# An antibody Fv against an Eggerthellaceae transcriptional regulator

The target was a predicted transcriptional regulator from Eggerthellaceae, or possibly one domain of it.

Target sequence: MTEKFVEHIESKRKLGVRIAKLREEKGMSQRRLALVLELDRVTLNRIESGTANPTISTLMRIADGLDVAFEELFHY

Starting Fv, with VH and VL each numbered sequentially: VH: QVQLQESGPGLVKPSETLSVTCTVSGGSISSSGYSWGWIRQPPGKGLEWIGSIFGGRSTNYNPSLKSRVTISVDTSKNQFSLKLSSVTAADTAVYYCARGLKAKSKFDPRNSRGAFAHWGQGTLVTVSS VL: DIQMTQSPSTLSASVGDSVTITCRASQSVFVYLAWYQQKPGKAPKLLIYKIDWLQSGVPSRFSGSGSGTEFTLTISSLQPDDFATYYCQQGQSYPPTFGQGTKLEIK

Folding the sequences together gives this model.
């Protein structure tokens, strides 16, 4: 049972949508980005769908892989 | 368009200090988000990073050279300089100054330290025996 | 230090060929992998940064790929201007380190 599963769920959804948008604008598939990040593809999909709780370190790696400033992840 | 140009003595005696200066034009040494580095190349050999300065005050040196190297900045002249003490014949090389790609975020400056997009023409410094 | 090993050391090819140069790191360098071209008497020129991002002004026949510890530079439709030495470089850890170079000779 995920007691805190809904915590900040709207923010996580907006972040996931933003990450997907940036990835698509860069012409990257989820498969390609996950490979570059050495990250499980299911985990990346859950981050983009807003059903994961990524660490700050994971988000910084995502920004690096997308070649965008870290703060761009939060322009939603 | 940023341009970098190295200048130095060309010839240095063993045990003395090698000094090379990089003059920056078309941009400012004080511009935020850039790493400014020194890279050397012995004749016919590969590239070796010597050190870099980020933001005019944060220096990092190659551990293999750290006890002998100093990088400094003169913002009034738009220059940064390399000093390498106690030189030997092994220090004979072409010395390049270079600027990294701009860091995209102040939160992760690593983006600027690993890819040098602008280089000087290089200056050969020979350590004579 | 992270060691960068390139292969081959020398590569001969004809104009119009496609060639691939390999770079292997002694441990993961994440995305911080760059490629440089250097012609005799000239400074290195940045071609590719972060594995596969093409630097401004570099022809699209240059491409990069790989992840983790193994990376490649591919030059398709080789031109006479591509005769040079190529270096990979990691920026994941200090000190940044370069591969030993690959000399591309045009037959």
């Amino acid at each position: 049972m995920t007691e805190k599963f809904v915590e900040h769920i709207e923010s996580k959804r907006k972040l996931g949508v933003r990450i997907a948008k940036l990835r698509e604008e860069k012409g990257m598939s989820q498969r390609r980005l996950a490979l570059v990040l050495e990250l499980d593809r299911v985990t990346l999909n859950r981050i983009e769908s807003g059903t994961a709780n990524p660490t700050i370190s994971t988000l910084m790696r995502i920004a690096d892989g997308l070649d965008v400033a870290f703060e761009e992840l939060f322009h939603y | 368009q940023v341009q970098l140009q190295e200048s130095g003595p060309g010839l240095v005696k063993p045990s003395e200090t090698l000094s090379v200066t990089c003059t920056v034009s078309g941009g400012s040494i004080s511009s935020s988000g850039y790493s400014w580095g020194w890279i050397r190349q012995p004749p016919g050999k590969g590239l070796e990073w010597i050190g870099s300065i980020f933001g005019g005050r944060s220096t990092n040196y190659n551990p293999s050279l750290k006890s002998r190297v100093t990088i400094s900045v003169d913002t009034s002249k738009n220059q940064f300089s390399l000093k390498l003490s106690s030189v030997t014949a092994a220090d004979t090389a072409v010395y390049y100054c270079a600027r990294g790609l701009k860091a995209k975020s102040k939160f992760d400056p690593r983006n600027s330290r690993g890819a040098f997009a602008h280089w000087g023409q290089g200056t050969l410094v020979t350590v004579s025996s | 230090d992270i060691q960068m090993t390139q292969s081959p050391s020398t590569l001969s090819a004809s104009v119009g060929d496609s060639v691939t140069i390999t770079c292997r790191a002694s441990q993961s360098v994440f995305v911080y992998l760059a490629w440089y071209q250097q012609k005799p008497g000239k400074a290195p020129k940045l071609l590719i940064y972060k594995i596969d991002w093409l630097q401004s002004g570099v022809p699209s026949r240059f491409s990069g790929s790989g992840s983790g510890t193994e990376f490649t530079l591919t030059i398709s439709s080789l031109q006479p201007d591509d005769f040079a030495t190529y270096y990979c470089q990691q920026g994941q850890s200090y000190p940044p380190t370069f591969g030993q170079g690959t000399k591309l000779e045009i037959k």

All structures and effects on binding described here came from computation, not experiment.

## CDR-H3 and the target's D67 to E71 stretch

With the starting Fv as the template, the first design changed K to G at position 104 and S to D at position 105 of VH, both in CDR-H3. K104 had lain along target D67, V68 and A69, forming a salt bridge with D67, while S105 had touched A69 and hydrogen-bonded to E71. The design ranked far worse, and its placement on the target was uncertain. Trading a positive charge for a negative one beside an acidic surface was a plausible cause, though the two edits could not be separated here.

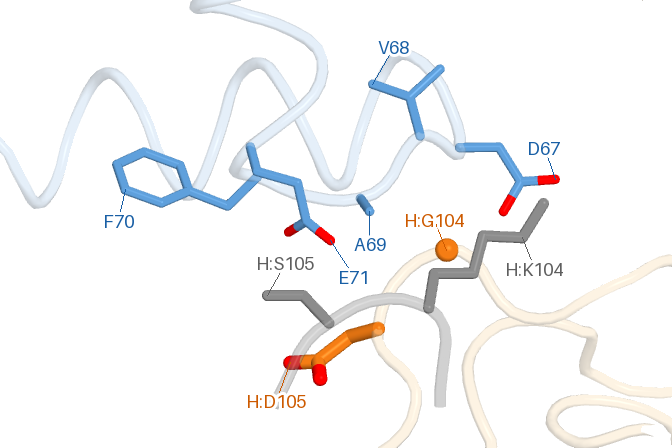
VH K to G at position 104 and S to D at position 105 near target D67 to E71, with old side chains gray, new ones orange and target residues blue. Each close-up shows one of several predicted models, with close polar atoms joined by dashes; the description keeps to bonds found in a majority of the models.

## CDR-L2 and its neighbors

Next came W to G at position 53 of VL, in CDR-L2, where the tryptophan had rested against target K26, M28 and D67. The predicted effect was strongly negative, and no reliable complex emerged. Glycine has no side chain to cover that patch and also loosens the backbone, either of which could have mattered.

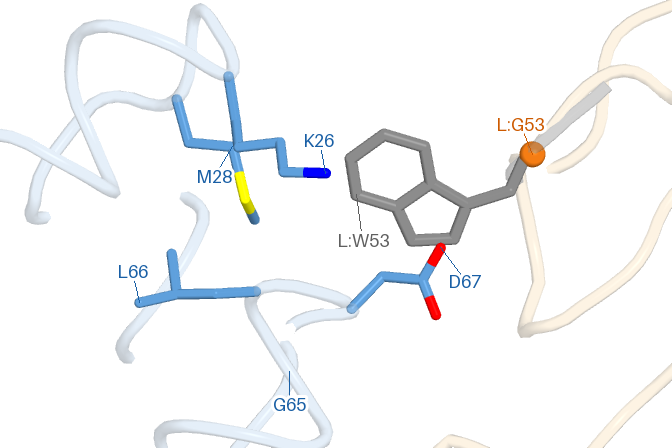
VL W to G at position 53, overlaid on the template's pose beside target K26, M28 and D67.

Another design combined S to G at position 105 of VH with V to Q at position 31 of VL, in CDR-L1. The serine had contacted target A69 and E71, and the valine had met target V36. Together the edits were expected to hurt binding, and the pose was too doubtful to read. The cost may have come from the lost hydroxyl, from a polar amide facing a hydrophobic residue, or from both.

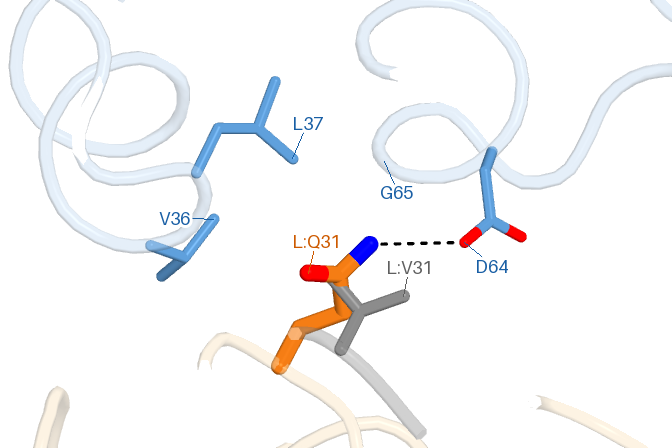
VL V to Q at position 31, with target V36, L37, D64 and G65.

In the VL framework just before CDR-L2, Y to L at position 49 replaced a tyrosine that hydrogen-bonded to target D67. This ranked far worse, with no dependable binding geometry. Leucine offers neither a hydrogen-bond donor nor a ring, so it was probably a poor neighbor for the carboxylate.

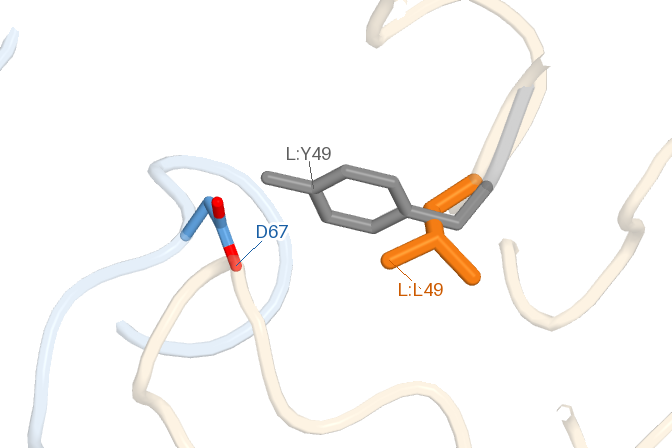
VL Y to L at position 49, overlaid on the template's pose beside target D67.

One residue along, VL was edited from K to H at position 50. The lysine had lain against target D67, made a salt bridge with it and hydrogen-bonded to the backbone of D64. The edit was expected to hurt badly, and the Fv could not be placed with confidence. Histidine is shorter and mostly uncharged at neutral pH, so it likely could not reproduce those interactions. The starting Fv remained the template.

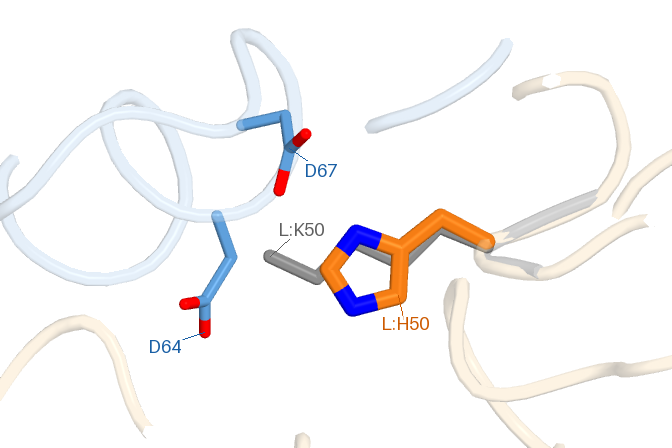
VL K to H at position 50, overlaid on the template's pose beside target D64 and D67.

## Around the target's D64 and D67

Back in CDR-H3, a design changed F to L at position 107 and D to Q at position 108 of VH. F107 had leaned on target E71, and D108 had touched M60 while holding its negative charge close to D64. The predicted effect was positive, and this design became the template.

VH Q108 hydrogen-bonded to target D64 and to the backbone of V68 and F70, whereas L107 only grazed M60 and F70. VL Y32 also settled against D64. An amide can both donate and accept hydrogen bonds, so glutamine plausibly turned a repulsion into an attraction, although this design alone could not divide the credit.

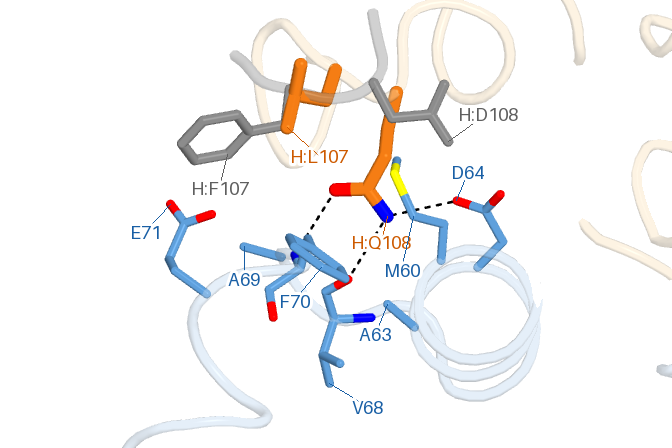
VH D to Q at position 108 and F to L at position 107, with target M60, D64, V68, F70 and E71.

The following edit was W to F at position 53 of VL, whose tryptophan touched target K26 and D67 in this template. It ranked better and was carried forward. F53 kept the D67 contact without reaching K26, and VH Q108 gained contact with target A69. Given the glycine result, the site seemed to need a substantial side chain, and the smaller ring may have let the Fv seat more closely.

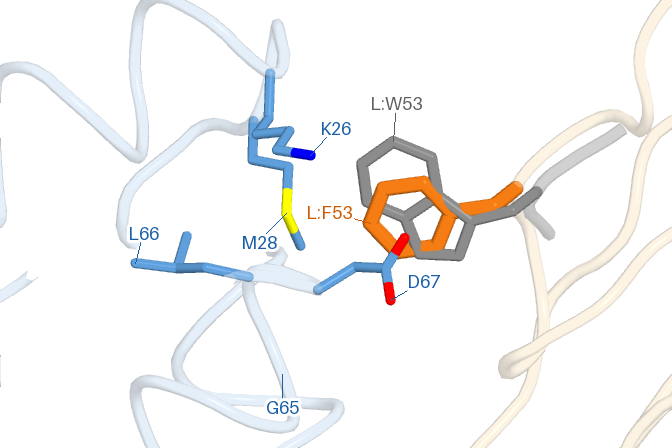
VL W to F at position 53, with target K26, M28 and D67.

Then Q to G at position 108 of VH was paired with F to L at position 53 of VL. The glutamine had touched target A69 and bonded to D64 and the V68 and F70 backbone, while the phenylalanine had rested on D67. The pair ranked far worse and yielded no trustworthy pose. Glycine could not supply the amide's hydrogen bonds, but losing the aromatic ring may have contributed too.

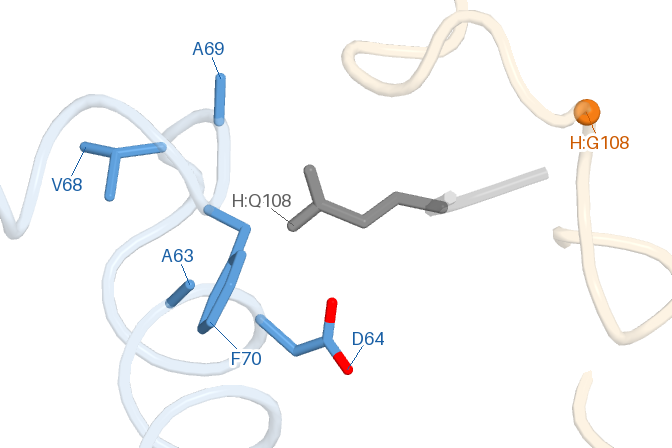
VH Q to G at position 108, overlaid on the template's pose beside target D64, V68, A69 and F70.

A further design made two VL edits, F to W at position 30 and F to L at position 53. F30, in CDR-L1, had nestled among target L37, R61 and D64, and F53 had met D67. Their predicted effect was large and negative. W30 retained only R61, L53 still touched D67, and the salt bridge from VH R110 to target D64 disappeared. Tryptophan may have been too bulky for its niche, but leucine at 53 was never tested alone and could have shared the blame.

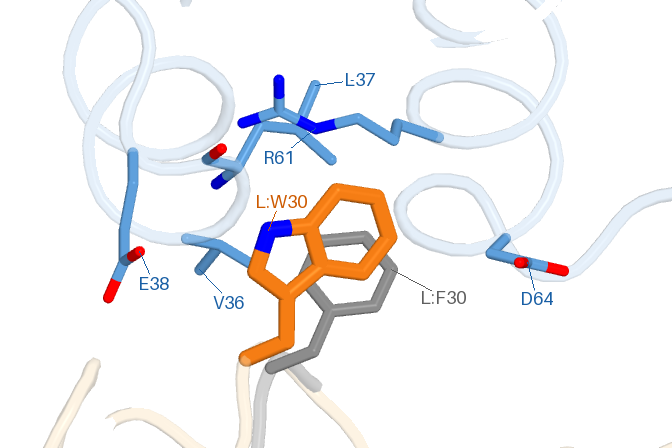
VL F to W at position 30, with target L37, R61 and D64.

L to F at position 107 of VH restored the original residue in place of a leucine that brushed target M60 and F70. The ranking was essentially unchanged, and the template kept leucine. F107 made only faint contact with M60 and E71. This reversal suggested that position 107 mattered little and that the earlier paired gain had come mainly from Q108.

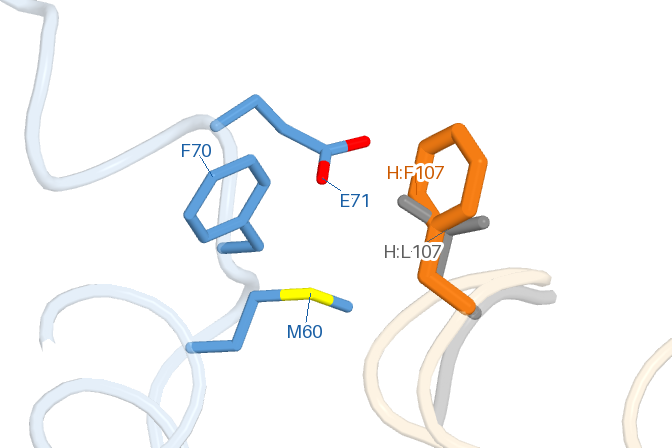
VH L to F at position 107, with target M60, F70 and E71.

## CDR-L1 and the flanks of CDR-H3

V to I at position 31 of VL enlarged a side chain that sat against target V36 and D64. The edit was expected to hurt. Isoleucine kept both partners, but neighboring VL F30 lost contact with D64. The extra carbon perhaps nudged the loop in a space that valine already filled.

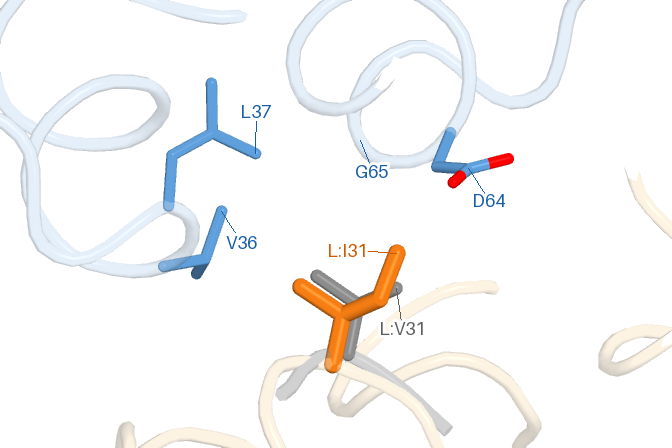
VL V to I at position 31, with target V36, L37 and D64.

S to D at position 105 of VH was then tried by itself, on a template whose serine only skimmed target A69 and E71. The predicted effect was neutral, and the edit was not kept. D105 touched A69 and hydrogen-bonded to the F70 backbone, and VH L107 moved onto F70. In exchange, VH Q108 lost its A69 contact and F70 bond, and VH R110 lost its salt bridge to target D64.

These gains and losses apparently cancelled. The tolerance for aspartate also pointed to the removal of VH K104 as the larger problem in the first design, although the templates differed.

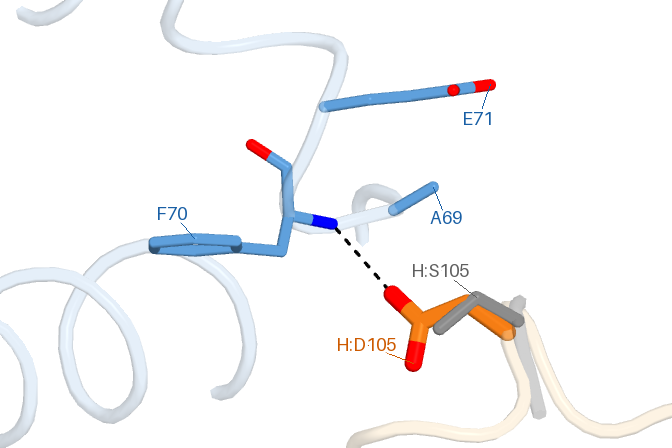
VH S to D at position 105, with target A69, F70 and E71.

At the edge of CDR-L1, S to N at position 28 of VL replaced a serine in slight contact with target E38. This design ranked far worse. N28 hydrogen-bonded to E38, and VH S105 bonded to target E71, but VL F30 came away from L37 and D64, and the VH R110 salt bridge broke. A new bond at the rim seemed to have been bought by disturbing more central contacts.

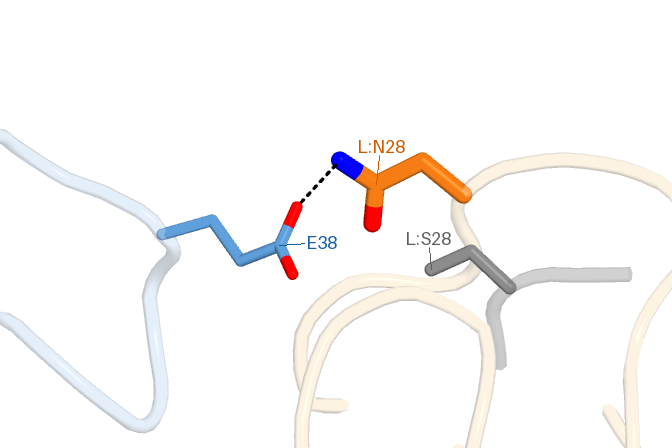
VL S to N at position 28, with target E38.

In CDR-H3, N to D at position 111 of VH altered a residue that scarcely reached target D67. The edit was expected to help, and the design became the template. D111 sat near the like charges of target D64 and D67, so its own contacts did not explain the gain. VH S105, however, now touched A69 and hydrogen-bonded to E71, which hinted at an indirect effect on the loop's shape.

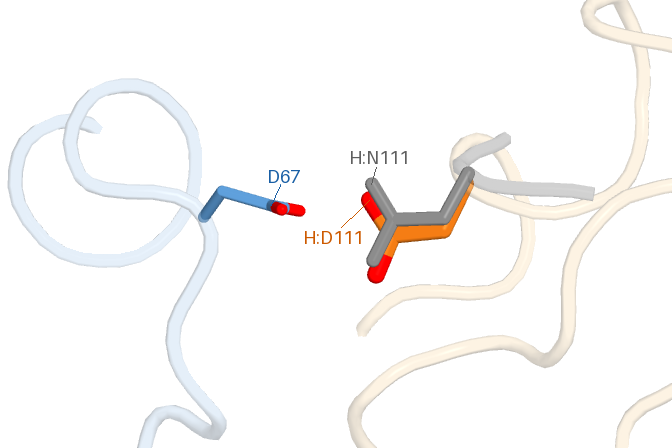
VH N to D at position 111, with target D67.

VL then received S to T at position 28 and Y to W at position 49. In this template, S28 hydrogen-bonded to target E38 and Y49 to D67. The predicted effect was negative, so neither edit was kept. T28 preserved its bond, W49 lay against D67 without bonding to it, and VL V31 lost contact with target D64. The missing tyrosine hydroxyl would fit the earlier leucine result, but threonine's added bulk could not be excluded.

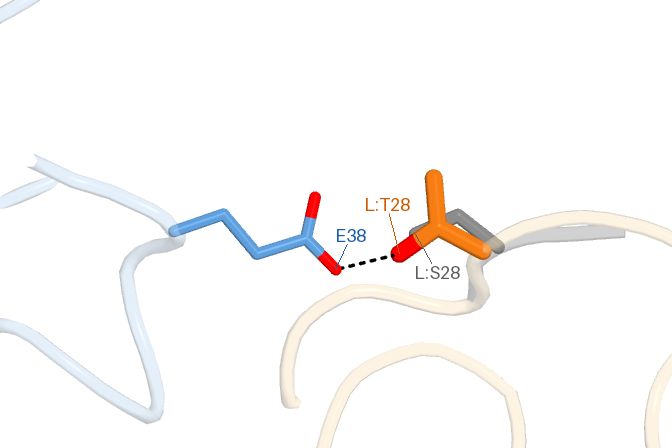
VL S to T at position 28, with target E38.

## The whole interface

The best design carried F to L at position 107, D to Q at position 108 and N to D at position 111 of VH, plus W to F at position 53 of VL. It ranked far better than the starting Fv, and its interface was modelled with confidence.

Final Fv: VH: QVQLQESGPGLVKPSETLSVTCTVSGGSISSSGYSWGWIRQPPGKGLEWIGSIFGGRSTNYNPSLKSRVTISVDTSKNQFSLKLSSVTAADTAVYYCARGLKAKSKLQPRDSRGAFAHWGQGTLVTVSS VL: DIQMTQSPSTLSASVGDSVTITCRASQSVFVYLAWYQQKPGKAPKLLIYKIDFLQSGVPSRFSGSGSGTEFTLTISSLQPDDFATYYCQQGQSYPPTFGQGTKLEIK

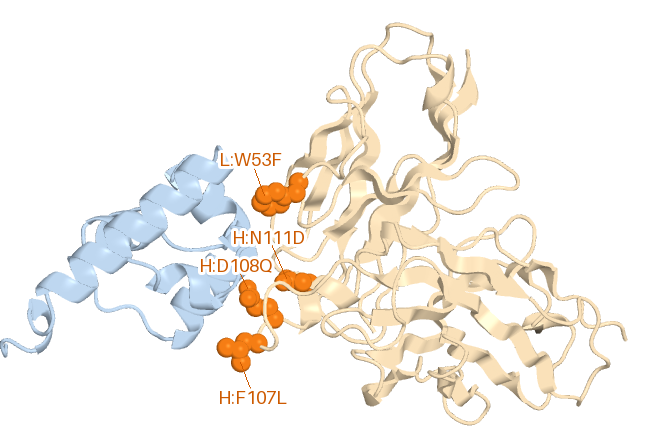
The final complex, with the target pale blue, the Fv pale orange and side chains that differ from the start as orange spheres.

The predictions favored a binder that surrounded target D64 and D67 with positive charges and hydrogen-bond donors. D67 was served by lysines at VH 104 and VL 50 and a tyrosine at VL 49. D64 was met by a neutral amide at VH 108, which also reached the target backbone, and by VH R110 and VL Y32, which were never edited.

Around that polar center, the predictions preferred closely fitted nonpolar side chains: phenylalanine at VL 53 over target M28 and D67, valine at VL 31 against V36 and, less certainly, phenylalanine at VL 30 beside L37 and R61. A small serine suited VL 28, while VH 105 accepted serine or aspartate and VH 107 accepted leucine or phenylalanine.

They disfavored removing the donors around target D67, stripping the side chain from VL 53, enlarging the CDR-L1 contact residues and placing an acid at VH 108. That last warning was specific to its position, since aspartate at VH 111 was expected to help despite the target's nearby acids.